Student: The target is a bacterial AlpA family transcriptional regulator, or possibly one domain of it: MTDTFLRLPKVKQRTGFGRSQIYLLIKQGKFPKQIHIGPNSVAWLDSEVSEWMKERIRLSRNNDTLGQG

The starting binder is a nanobody: DVQLVESGGGLVQPGGSLRLSCAASGRTSSIKTSGWFRQAPGKEREFIGAINLIRGDTYYAVSEKGRFTISRDNSKNTLYLQMNSLRPEDTAVYYCAARLRSYFTVEEEYYDYWGQGTLVTVSS

How does it sit on the target?

Tutor: All structures and binding outcomes here come from a model, not from measurement. Numbering runs sequentially along each chain, without an antibody scheme.

The binder's CDR3 loop makes most of the contact. Its Tyr103 lies against target Pro32, Glu48 and Trp52 and hydrogen-bonds to Glu55. Binder Arg99, Arg101 and Ser102 meet an acidic helical stretch formed by target Glu48, Glu51 and Glu55. Further along, binder Glu107, Glu109 and Tyr110 reach the area of target Arg56 and Leu59. Binder Val106, together with Tyr59 of CDR2, touches a target loop at Gly29.

Student: What does Val106→Tyr do in the binder?

Tutor: Predicted affinity falls sharply. Valine rests against target Gly29 and Lys30, with a backbone-to-backbone hydrogen bond to Gly29. The tyrosine variant has no reliable placement, perhaps because a large ring cannot fit where the chains come so close.

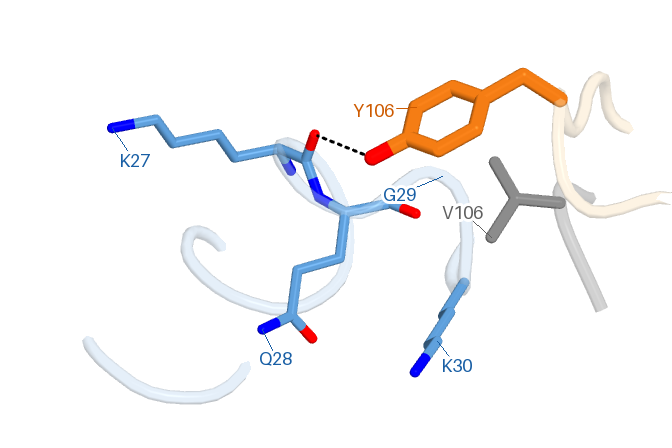
Val106→Tyr near target Lys27 to Lys30, with the old side chain gray, the new one orange and target residues blue. The close-ups each come from a single predicted structure, whose polar contacts are dashed; the text follows the consensus of the predictions, so the two can differ.

Student: What about Glu107→Met next door?

Tutor: It is predicted to bind worse. Glutamate leans on target Lys30 and forms a salt bridge with Arg56. Neutral methionine cannot supply that charge pairing, which may be why its pose is uncertain.

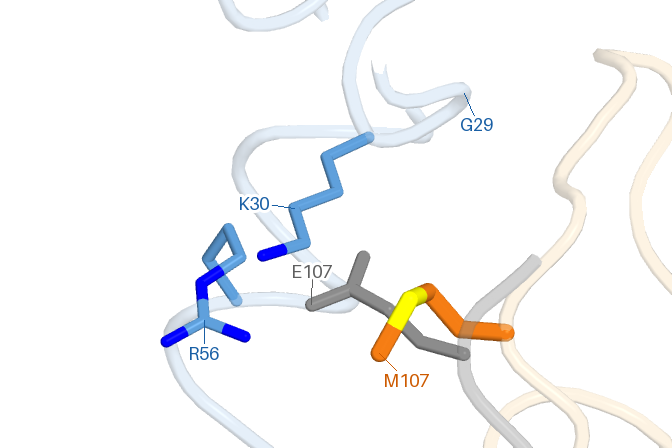
Glu107→Met beside target Gly29, Lys30 and Arg56.

Student: And Val106→Leu?

Tutor: The predicted effect is strongly negative. Leucine is hydrophobic like valine, yet no dependable pose emerges. Both replacements here add bulk, suggesting little spare room against the target loop.

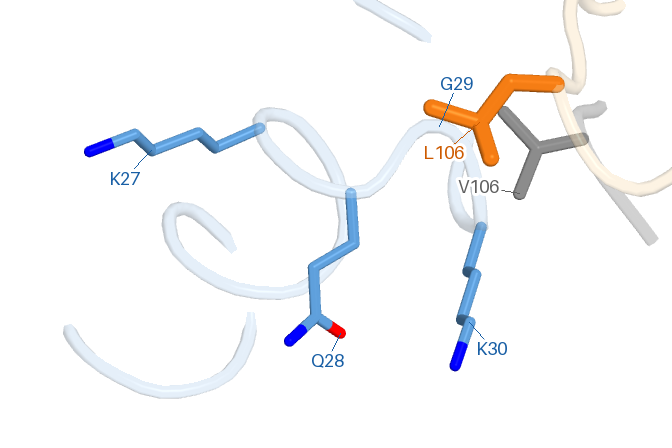
Val106→Leu beside target Lys27, Gln28, Gly29 and Lys30.

Student: How does Tyr103→Val fare?

Tutor: By the model, it is far less likely to bind. Its placement is unresolved, but a short valine probably cannot cover target Pro32 and Trp52 as the ring does, and it has no hydroxyl for Glu55.

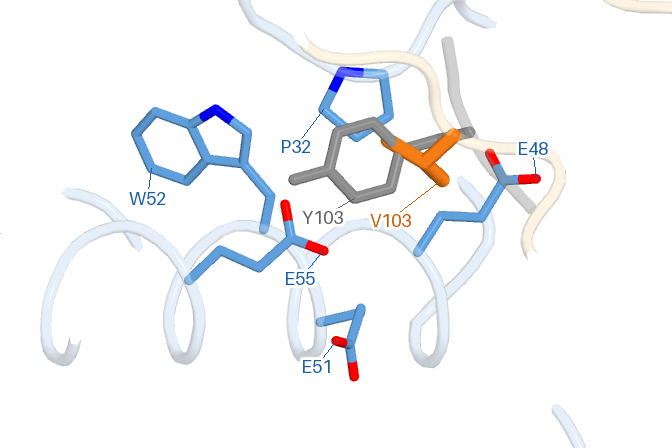
Tyr103→Val among target Pro32, Glu48, Trp52 and Glu55.

Student: What happens with Glu107→Asp?

Tutor: Predicted affinity falls, so the starting sequence remains the best design so far. Aspartate keeps the charge but is one carbon shorter. It may struggle to reach target Arg56, though there is no trustworthy pose to confirm that.

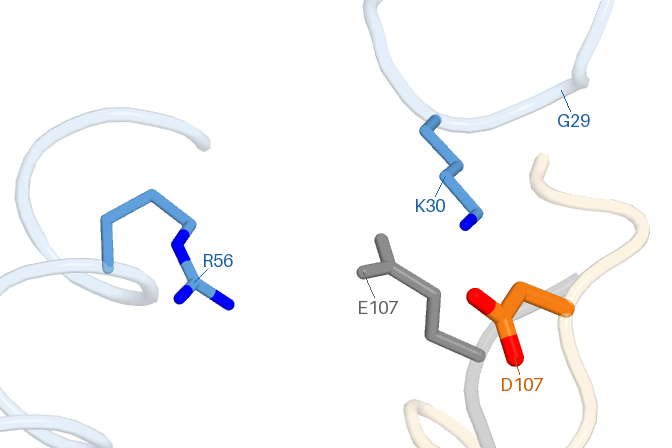
Glu107→Asp beside target Gly29, Lys30 and Arg56.

Student: Over in CDR2, what does Tyr59→Ser do?

Tutor: It is predicted to bind better and becomes the best design so far. Tyrosine lies on target Gly29 and hydrogen-bonds to the backbone of Lys27 and Gly29, whereas serine only grazes target Lys33.

Elsewhere, target Glu51 trades its salt bridge with binder Arg101 for one with binder Lys32 and gains hydrogen bonds from binder Ser102. Removing the ring may let the nanobody settle more comfortably against the helix.

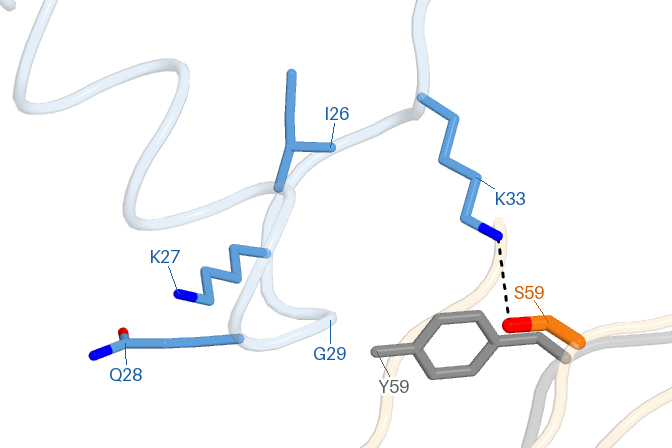
Tyr59→Ser near target Lys27, Gly29 and Lys33.

Student: With Ser59 carried forward, what about Tyr103→Met?

Tutor: Predicted affinity drops steeply. In the best design so far, the ring contacts target Pro32, Glu48, Glu51, Trp52 and Glu55. Flexible methionine offers neither a flat face nor a hydroxyl, which could explain why the model cannot place this variant firmly.

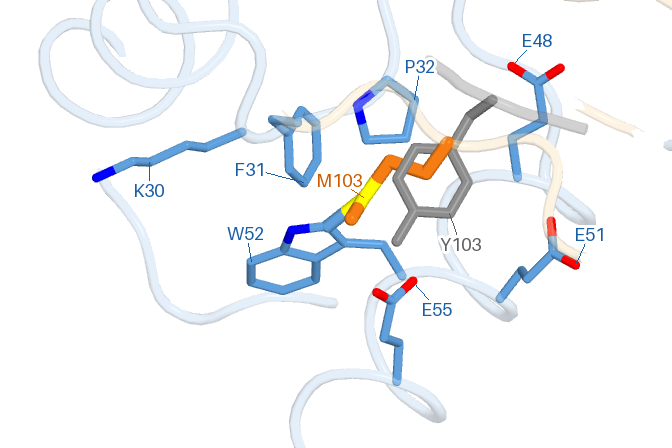
Tyr103→Met among target Pro32, Glu48, Glu51, Trp52 and Glu55.

Student: And Tyr103→Pro?

Tutor: This variant is predicted to bind much worse, and its position is unclear. Proline removes the aromatic ring and restricts the backbone, so it may also distort CDR3.

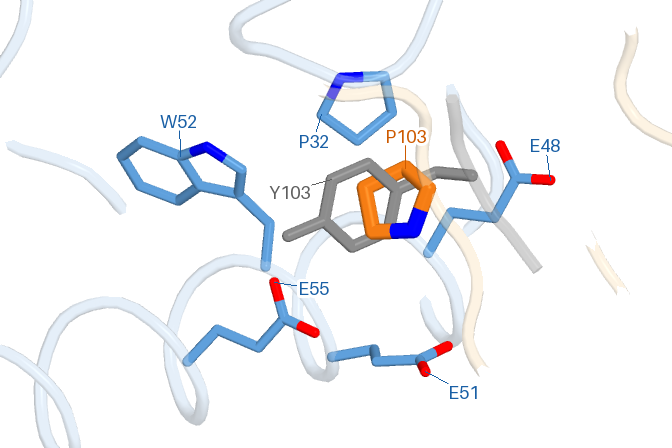
Tyr103→Pro near target Pro32, Trp52 and Glu55.

Student: What about Tyr103→Asn?

Tutor: The predicted effect is again strongly negative, without a reliable pose. Asparagine can form hydrogen bonds, but it presumably lacks the reach and surface that tyrosine brings to this patch.

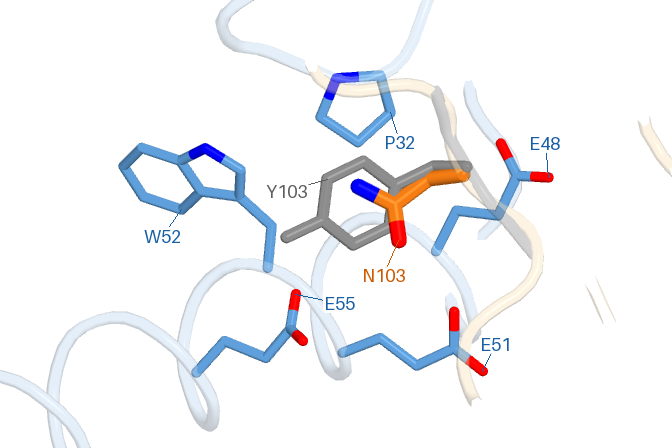
Tyr103→Asn, laid onto the earlier design's pose, near target Pro32, Trp52 and Glu55.

Student: Further along CDR3, how does Tyr110→Trp fare?

Tutor: It is much less likely to bind, by the model. Tyrosine lies against target Glu55, Arg56 and Leu59 and hydrogen-bonds to Arg56. Tryptophan yields no convincing arrangement, possibly because its double ring is too large for that helical surface.

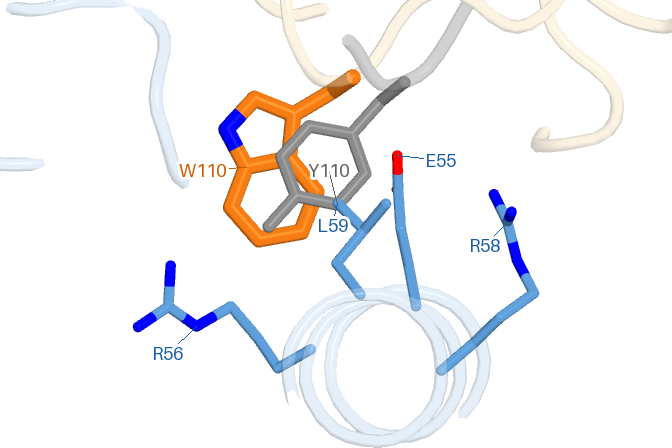
Tyr110→Trp beside target Glu55, Arg56, Arg58 and Leu59.

Student: And Tyr110→Leu?

Tutor: Predicted affinity rises, and Leu110 joins Ser59 in the best design so far. Leucine keeps contact with target Glu55 and Leu59 while giving up Arg56. The hydrogen bond therefore seems dispensable, and a compact hydrophobic side chain may fit better beside the target's leucine.

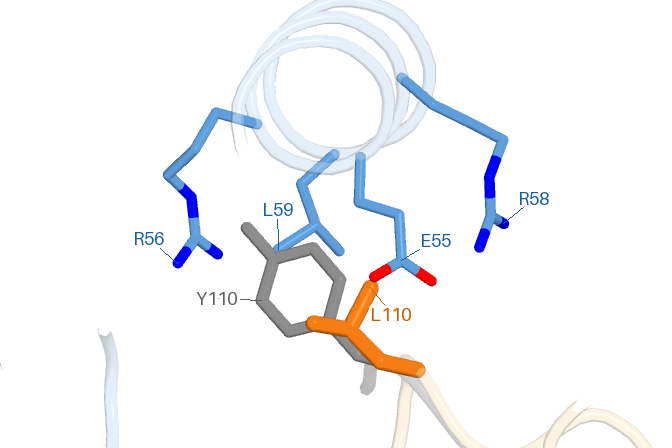
Tyr110→Leu beside target Glu55, Arg56, Arg58 and Leu59.

Student: What does Tyr103→Asn do on this background?

Tutor: It is still predicted to bind far worse, with no settled pose. Tyrosine has the same contacts as before, including its hydrogen bond to target Glu55, and binder Leu110 apparently cannot compensate for removing it.

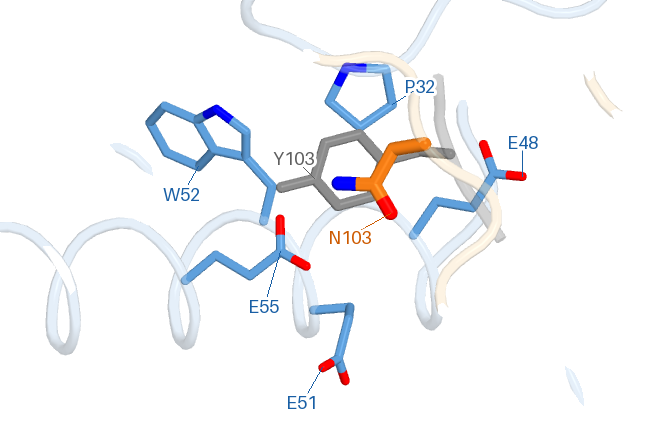
Tyr103→Asn among target Pro32, Glu48, Trp52 and Glu55.

Student: What about Ser59→Tyr?

Tutor: The predicted effect is negative, so serine stays. Tyrosine regains its hydrogen bonds to the backbone of target Lys27 and Gly29. However, binder Ser102 loses its backbone hydrogen bond to target Glu51 while gaining a hydrogen bond to Glu48, and binder Arg101 approaches the similarly charged target Arg58. The restored loop contacts may come at the expense of the fit along the helix.

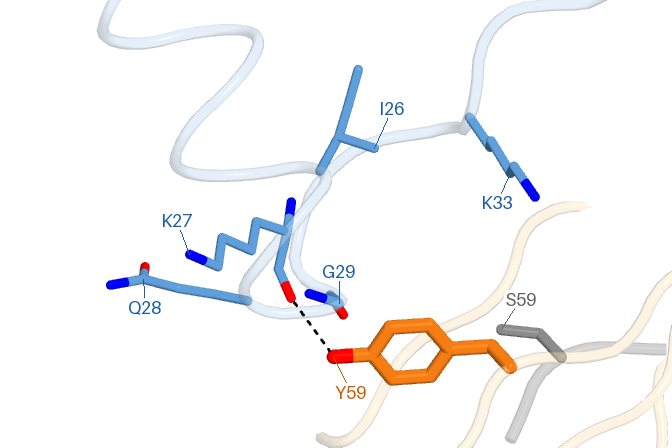
Ser59→Tyr near target Lys27, Gly29 and Lys33.

Student: In CDR3, how does Arg101→Lys fare?

Tutor: Predicted affinity is about the same, and arginine is retained. Both long, positive side chains lie against target Glu51 and Glu55. Binder Thr105 gains a hydrogen bond to the backbone of target Gly29, without evident benefit.

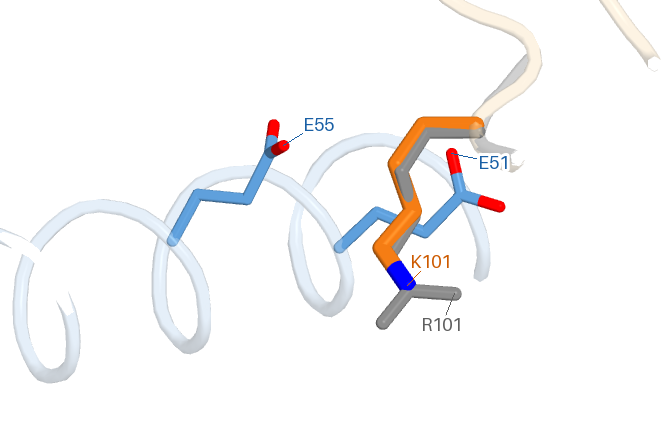
Arg101→Lys beside target Glu51 and Glu55.

Student: What happens with Leu110→Glu?

Tutor: Predicted affinity falls a long way. Glutamate still touches target Glu55 and Leu59 and adds a salt bridge to Arg56, but it puts negative charge beside Glu55. That target residue loses its salt bridge with binder Arg99 and its hydrogen bond from binder Tyr103.

New salt bridges also join binder Arg101 to target Glu55 and binder Glu107 to target Lys30, although Arg101 comes near target Arg58. Repulsion and the disturbed network probably outweigh the added pairings.

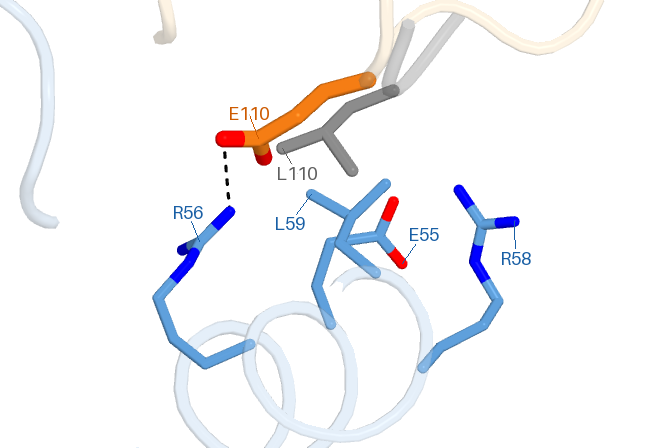
Leu110→Glu beside target Glu55, Arg56, Arg58 and Leu59.

Student: And Phe104→Leu, also in CDR3?

Tutor: The predicted effect is positive, and Leu104 is carried forward. Either residue only brushes target Gly29. Binder Thr105 gains a hydrogen bond to that glycine's backbone, but the same bond accompanies Arg101→Lys with no gain, so the contacts do not fully explain this result.

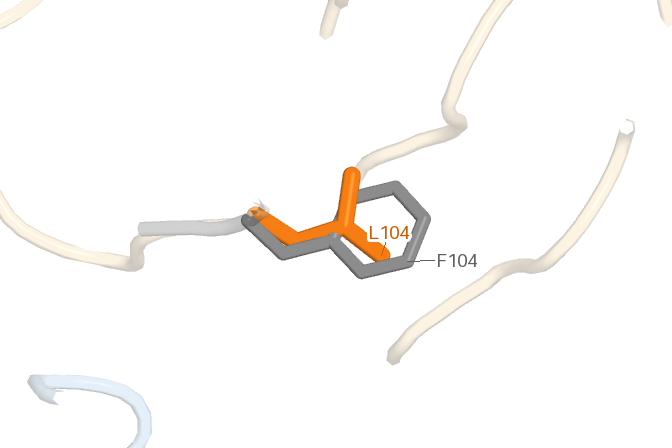
Phe104→Leu, with no target residue close enough to be drawn.

Student: What does Arg101→Phe do?

Tutor: Predicted binding is essentially unchanged, so arginine stays. Phenylalanine keeps contact with target Glu51 and Glu55 and adds Lys54, while binder Ser102 stops resting on target Glu48. A positive charge seems unnecessary at this position.

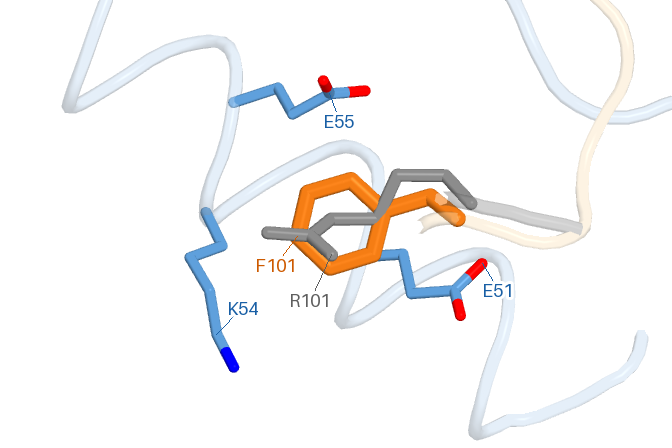
Arg101→Phe beside target Glu51, Lys54 and Glu55.

Student: How about Leu110→Gln?

Tutor: It is less likely to bind, by the model. Glutamine touches target Leu59 but no longer Glu55. That glutamate gains a salt bridge with binder Arg101, yet loses the one with binder Arg99 and its contacts with binder Tyr103. Even a neutral polar side chain here appears to unsettle the network.

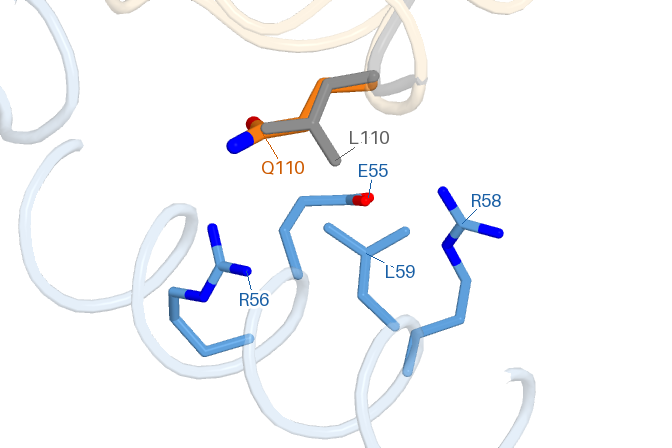
Leu110→Gln beside target Glu55, Arg56, Arg58 and Leu59.

Student: And Arg55→Asn in the binder's CDR2?

Tutor: It is predicted to bind far worse. In the best design so far, arginine forms a salt bridge with target Glu48. Asparagine, shorter and neutral, makes no lasting target contact, and binder Ser102 also loses its packing against Glu48. Reach and charge probably both matter.

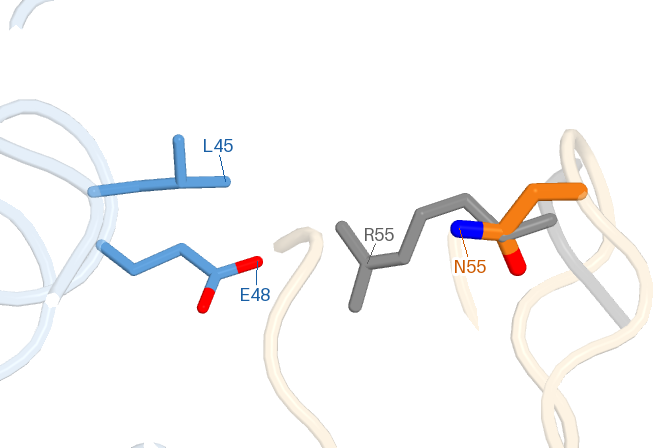
Arg55→Asn near target Leu45 and Glu48.

Student: Which design is best overall?

Tutor: The one combining Tyr59→Ser, Phe104→Leu and Tyr110→Leu. It is predicted to bind far better than the start, with moderate confidence in the modelled interface.

Its sequence is: DVQLVESGGGLVQPGGSLRLSCAASGRTSSIKTSGWFRQAPGKEREFIGAINLIRGDTSYAVSEKGRFTISRDNSKNTLYLQMNSLRPEDTAVYYCAARLRSYLTVEEELYDYWGQGTLVTVSS

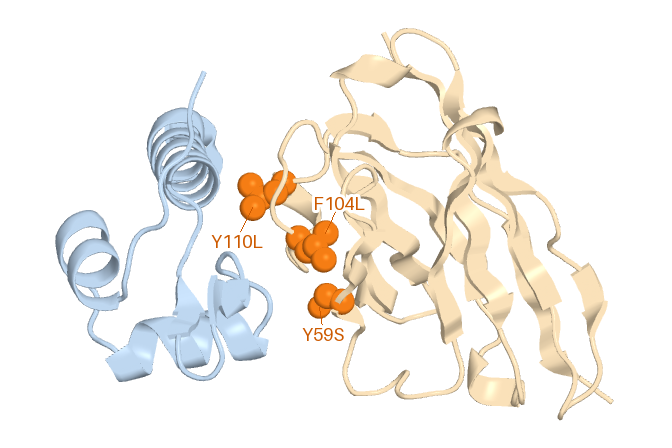
The final complex, with the target pale blue, the binder pale orange and side chains that differ from the start as orange spheres.

Student: What does this target want from a binder?

Tutor: The predictions favor a binder centred on Tyr103, with its ring against target Pro32 and Trp52 and its hydroxyl available to Glu55. Around it they favor long, charged side chains, pairing binder Arg55 with target Glu48 and binder Glu107 with target Arg56. Binder Arg99 pairs with target Glu55 too, although no variant replaces it.

Elsewhere on the binder, the model prefers modest size: valine at 106 against the target loop, leucine at 110 against target Leu59, serine at 59 and, for unclear reasons, leucine at 104. Position 101 tolerates arginine, lysine or phenylalanine.

The predictions argue against removing the ring at 103, enlarging 106, shortening or neutralizing 55 or 107, and putting tryptophan, glutamate or glutamine at 110. They also disfavor gaining a salt bridge at the cost of the existing network around target Glu55.